The binder, a nanobody, covers a surface assembled from strands, short helices and connecting loops on the PUA domain of glutamate 5-kinase 1 from Mesorhizobium japonicum. All structures and binding outcomes described here are computed predictions, not measurements.

Target sequence: AGRLTVDAGAVGALASGKSLLPAGVKLVSGNFSRGDTVAILSPDGREIARGLVAYDAADAVRIAGLKTAEIETVLGYE

Starting binder: QVQLVETGGGLVQPGGSLRLSCTASGFTFSFYDMNWVRQAPGKGLEWLSGINPGGSYASYADSVKGRFTISRDNAKNTLYLQMNSLQPDDTAVYFCARDKDIVLIQTDHDIDYWGQGTQVTVSS

The two are predicted to dock like this:
């Protein structure tokens, strides 16, 4: 089972119905594939939501904390 | 530069079907959530459907659920909308649209690029 630990800004964004961006992810835990349901955890480890993930665990680790432009470089040119 | 080019619009009778295509260039298509949006004459924009980067998860507005199917072919950089059971109130310009950010969990849509649109007209 996969888990994404997010920062406080991302907790607020998810509470208001916004998408979870890689920039708001502090830790990727467990194994998962694209389309799997993963748990979303607050900084203190409490599960606050669940959602369908757009990337597998390996790619999620590579892009956690990055902004869109950085992600395109990391994933697009290798 | 980012380009989105819609094709496949036209005139169709009520009850008919059309398939729209959108060819993307200037960005890595497979990394972005993609959407279809329409604008009926004299009306605002209406979000219709979205699809995640891998193509495995799609969402639909209630007004089109069960009649429209979004899909994508990342090898061809193409987004599709299959429209069935078309009615006169589906008459609109249909736009292909890209979400602004690469997202891990899709919950909303924040569009930054649009195509020029393709006209769909449903009338007898």
């Amino acid at each position: 089972a996969g888990r994404l630990t997010v920062d406080a800004g991302a907790v607020g964004a998810l509470a208001s119905g916004k998408s979870l961006l890689p920039a708001g992810v502090k830790l990727v835990s467990g194994n998962f594939s694209r389309g799997d349901t993963v748990a979303i955890l607050s900084p203190d480890g409490r599960e606050i939501a669940r959602g369908l993930v757009a990337y597998d665990a390996a790619d999620a680790v590579r892009i956690a904390g990055l902004k869109t432009a950085e992600i395109e470089t990391v994933l697009g040119y290798e | 530069q980012v380009q989105l080019v819609e094709t496949g619009g036209g005139l169709v009778q009520p009850g008919g079907s059309l398939r729209l295509s959108c060819t993307a260039s200037g960005f890595t298509f497979s990394f972005y959530d993609m959407n279809w949006v329409r604008q009926a004459p004299g009306k605002g924009l209406e979000w219709l459907s979205g699809i995640n980067p891998g193509g495995s998860y799609a969402s639909y507005a209630d007004s089109v659920k069960g009649r429209f199917t979004i899909s994508r072919d990342n090898a061809k950089n193409t987004l599709y909308l299959q429209m069935n059971s078309l009615q006169p109130d589906d008459t609109a310009v249909y736009f292909c649209a890209r979400d602004k950010d690469i997202v891990l969990i899709q919950t909303d849509h924040d569009i930054d690029y649009w195509g020029q649109g393709t006209q769909v007209t449903v009338s007898s």

Residues are numbered sequentially along each chain, not by an antibody scheme. Each variant is built from, and compared with, the best design so far, called the incumbent.

The first variant carries Val103Ser in CDR3. The starting binder has no reliably modelled position on the target, so Val103 has no assignable contacts. The variant is predicted to bind neither more strongly nor more weakly. It too lacks a reliable placement, suggesting that a smaller, polar side chain here is not enough to establish an interface. The starting design remains the incumbent.

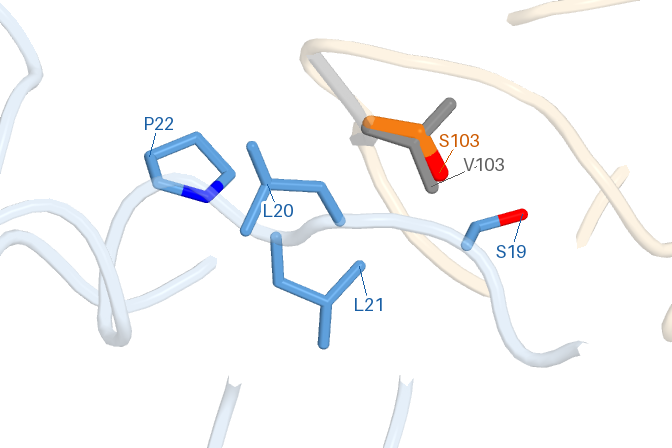
Val103Ser near target Ser19, Leu20, Leu21 and Pro22, with the old side chain gray, the new one orange and target residues blue. These views use one predicted model apiece and draw its polar contacts as dashes; the text goes by what most predictions agree on, which may be fewer bonds.

Val103Pro/Thr107Ile changes two CDR3 residues, neither with defined contacts. In the computational screen, the pair is predicted to strengthen binding, and it is carried forward. The binder now settles on the target. Ile107 lies against the target's Gly17, Lys18 and Ser19, with a backbone hydrogen bond to Ser19, while Pro103 only grazes target residues 19 to 22, Ala54 and Tyr55. Added nonpolar surface at 107 or a stiffer loop at 103 could be responsible, and this variant cannot separate them.

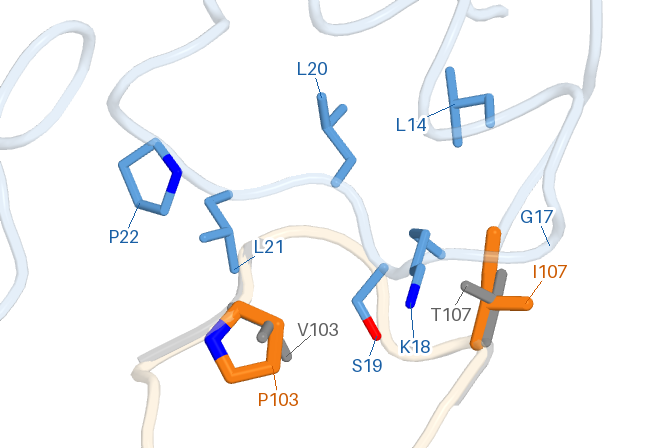
Val103Pro/Thr107Ile beside target Leu14 and the stretch from Gly17 to Pro22.

Thr28His replaces a CDR1 residue that has no persistent contact with the target. Introduced into this binder, it is predicted to be neutral, and it is not kept. His28 reaches the target's helical Glu72, but this peripheral contact apparently adds little.

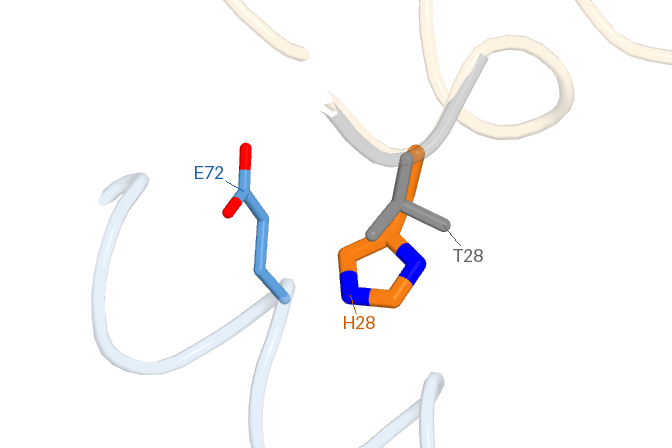
Thr28His beside target Glu72.

Ile105Trp/Ile107Asn alters two CDR3 isoleucines. Ile105 rests against target Leu4, Leu20, Gly51, Leu52 and Val53 and pairs its backbone with that of Leu20, while Ile107 holds the loop around Ser19. The pair is expected to make the binder looser than the incumbent and is dropped. No dependable binding mode remains. Tryptophan may be too bulky for the hydrophobic patch, asparagine may be too polar to reproduce the packing at 107, or both.

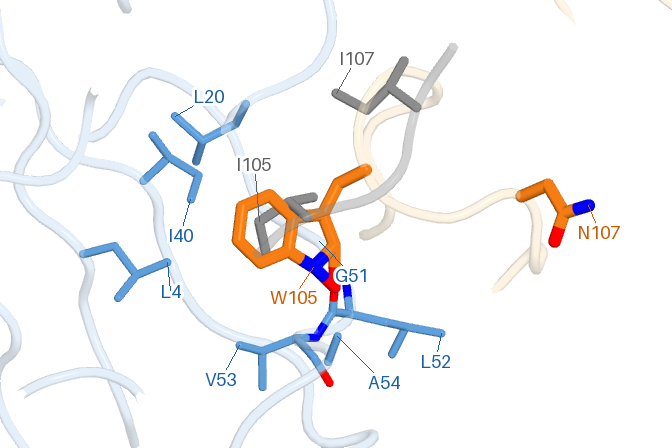
The Ile105Trp/Ile107Asn variant, with target Leu4, Leu20, Ile40 and Gly51 to Ala54.

Tyr32Asn/Ile102Phe acts on the helical side of the site. Binder Tyr32 packs against and hydrogen-bonds to target Glu72, and binder Ile102 contacts target Tyr55, Thr68 and Ile71. The computed effect is to weaken binding, so the incumbent stands. The variant cannot be placed with confidence. Asparagine may be too short to reach Glu72, and a rigid phenyl ring may not fit where isoleucine does, but neither replacement is tested alone.

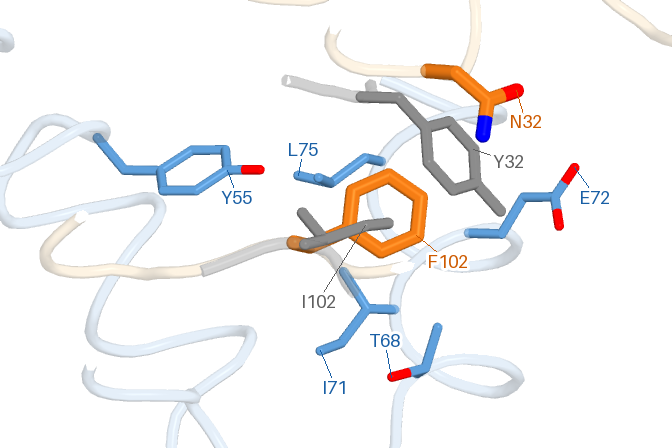
Tyr32Asn/Ile102Phe near target Tyr55, Thr68, Ile71, Glu72 and Leu75.

The Pro103Ser/Ile111Phe variant replaces the lightly touching proline and a CDR3 isoleucine with no lasting target contact. It is predicted to be the stronger binder and becomes the incumbent. Ser103 skims the same residues as proline, and Phe111 makes no stable contact. Elsewhere, the backbones of binder Phe31 and Ile102 gain hydrogen bonds to target Tyr55 and Thr68, respectively, and binder Pro53 meets target Ala54, while Ile105 leaves target Leu4 and Val53. The loops appear to reseat, although which replacement drives this is unresolved.

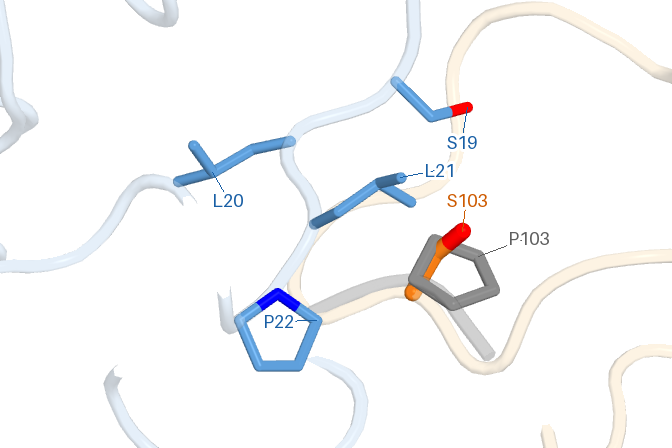
Pro103Ser beside target Ser19, Leu20, Leu21 and Pro22.

Leu104Val shortens a CDR3 residue that nestles against target Pro22, Val25, Tyr55 and Ala60 and forms main-chain hydrogen bonds with target Leu20 and Ala54. The screen predicts much weaker binding, and Leu104 is retained. The variant has no trustworthy placement. Valine probably cannot reach far enough into this hydrophobic pocket, and its branching next to the backbone may also disturb the fit.

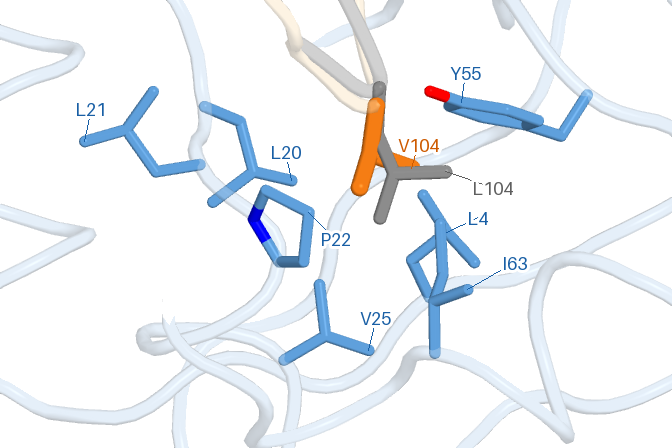
Leu104Val among target Leu20, Pro22, Val25, Tyr55 and Ile63.

Ser103Val restores the starting residue where serine only brushes target residues 19 to 22, Ala54 and Tyr55. In this binder it is a predicted improvement, and it is adopted. Val103 packs against target Ser19 and Leu21, although binder Phe31 loses contact with target Glu72. With the loop seated, valine's methyl groups plausibly cover Leu21 better than a hydroxyl does.

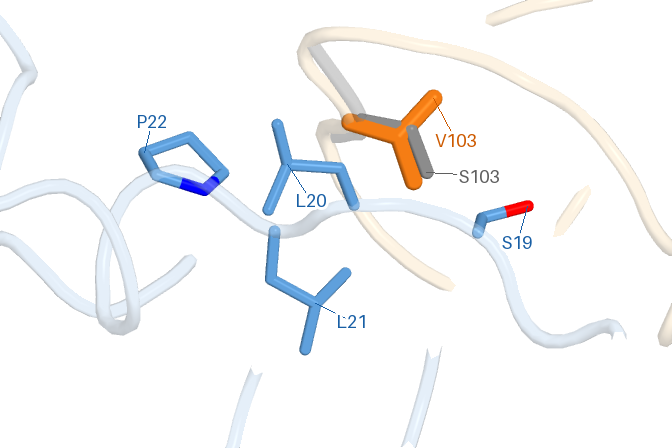
Ser103Val beside target Ser19 to Pro22.

Ser56Asp/Val103Ser replaces that valine, with its Ser19 and Leu21 contacts, and a CDR2 serine at the fringe of target Arg34 and Gly35. The pair is expected to give a tighter binder and is carried forward. Both new residues touch the target only lightly, while binder Thr28 gains a hydrogen bond to target Glu72 and binder Phe31 meets target Gly76. Only Asp56 distinguishes this variant from the earlier Ser103 incumbent, so the gain points to the aspartate, perhaps through attraction to the positive charge of Arg34.

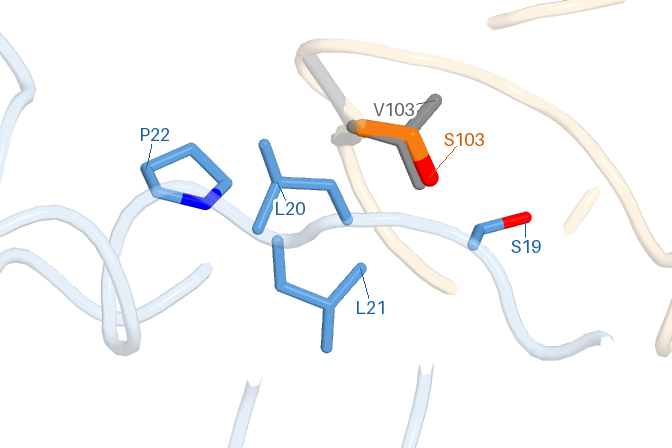
Val103Ser beside target Ser19 to Pro22.

Thr28Ser removes a methyl group from the residue now hydrogen-bonded to target Glu72. Its modelled effect is to strengthen binding slightly, and it is kept. Ser28 preserves the hydrogen bond, and the contacts do not explain the small gain.

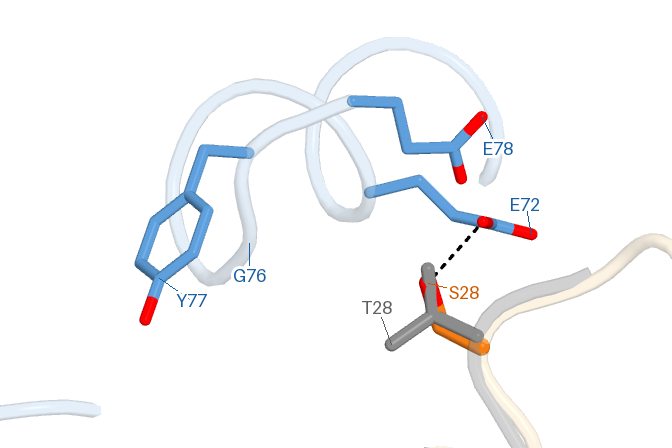
Thr28Ser near target Glu72, Gly76, Tyr77 and Glu78.

Pro53Ala/Ile105Ser is built from an incumbent in which Pro53, in CDR2, contacts target Ala54, and Ile105 packs against target Leu20, Ile40 and Gly51 while pairing with the Leu20 backbone. The variant is predicted to be by far the weaker binder and is discarded. No convincing complex is modelled. Serine would leave the hydrophobic patch at 105 largely uncovered, and alanine may loosen CDR2, but their shares are unknown.

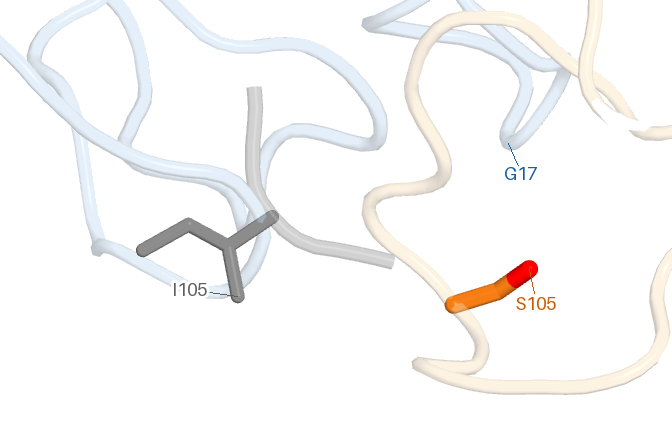
Ile105Ser with target Gly17, the old binder superimposed on the new pose.

Asp99Glu lengthens an acidic CDR3 residue that has no consistent target contact. The screen predicts stronger binding, and the variant becomes the incumbent. Glu99 also makes no lasting contact, but binder Asp101 gains a hydrogen bond to target Thr68. The benefit is probably indirect, arising from the shape of the loop.

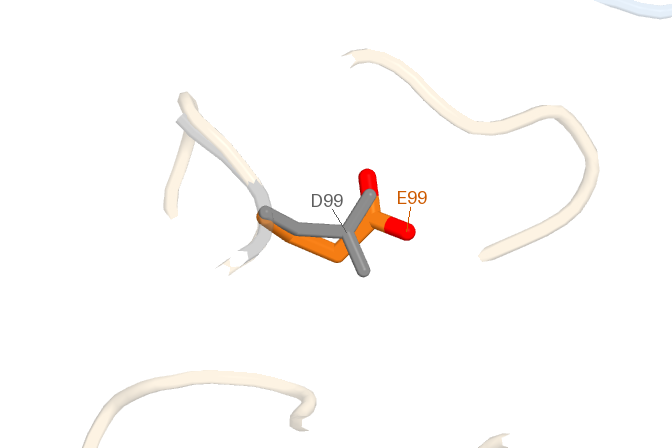
Asp99Glu, with no target residue close enough to be drawn.

Leu104Met changes the residue seated against target Pro22, Val25, Tyr55 and Ala60. It is computed to be a neutral change, so leucine stays. Met104 keeps the main-chain hydrogen bonds and exchanges packing on Tyr55 for target Leu20, Val53 and Ile63. Binder Asp56 and Asp108 gain salt bridges to target Arg34 and Lys18, respectively, and Ile105 reaches target Leu52, while binder Pro53 loses Tyr55. A long, flexible nonpolar chain seems to fill the pocket adequately, with the cost of ordering it perhaps offsetting the new contacts.

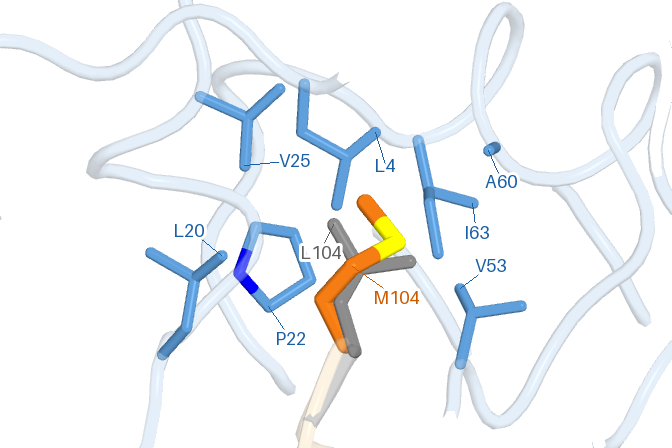
Leu104Met among target Leu20, Pro22, Val25, Val53, Ala60 and Ile63.

Ser28Lys puts a long, positive side chain where serine, in the current incumbent, only just meets target Glu72. It is expected to make the binder looser and is not adopted. Despite the complementary charge, Lys28 finds no steady partner. Binder Phe31 loses its hydrogen bond to target Tyr55, and binder Pro53 leaves Ala54 and Tyr55, although Asp56 gains a salt bridge to target Arg34. Lysine may shift the seating of CDR1 and CDR2 in a way that the shorter residues tried here do not.

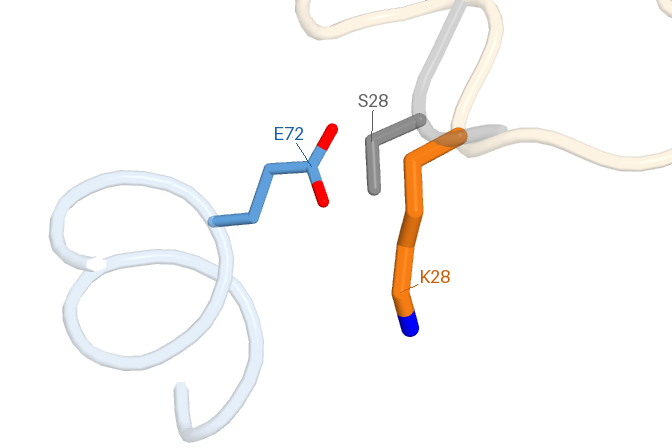
Ser28Lys beside target Glu72.

The best design overall is Thr28Ser/Ser56Asp/Asp99Glu/Val103Ser/Thr107Ile/Ile111Phe. It is predicted to bind far better than the starting nanobody, with moderate confidence in the modelled interface.

Final binder: QVQLVETGGGLVQPGGSLRLSCTASGFSFSFYDMNWVRQAPGKGLEWLSGINPGGDYASYADSVKGRFTISRDNAKNTLYLQMNSLQPDDTAVYFCAREKDISLIQIDHDFDYWGQGTQVTVSS

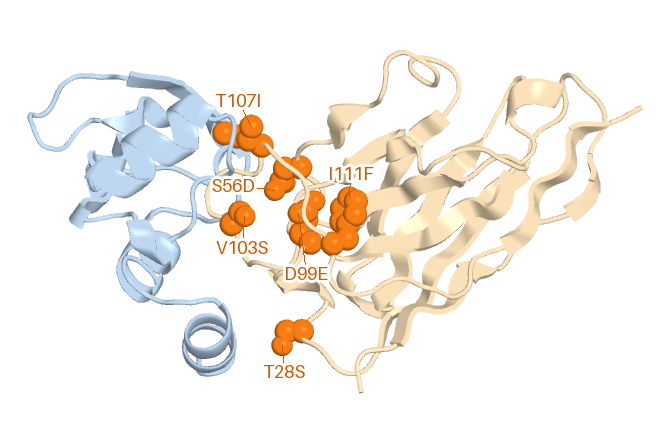
The final complex, with the target pale blue, the binder pale orange and side chains that differ from the start shown as orange spheres.

For this target, the predictions favor a CDR3 that pairs its backbone with target Leu20 and Ala54 and presents aliphatic side chains at 102, 104 and 105. Position 104 needs the reach of leucine or methionine, and valine is best avoided. Isoleucine is the supported choice at 102, 105 and 107, although the aromatic and polar replacements fared poorly only as members of pairs. Binder residues 106 to 108 hydrogen-bond to target Ser19, and position 103 accepts serine, with valine preferred in the one direct comparison on a seated binder.

Around this core, the predictions favor keeping Phe31 and Tyr32 against the helix bearing target Glu72, Pro53 against target Ala54 and Tyr55, and an aspartate at 56 facing target Arg34. They also favor glutamate at 99, away from the interface, and a small hydroxyl side chain rather than lysine at 28.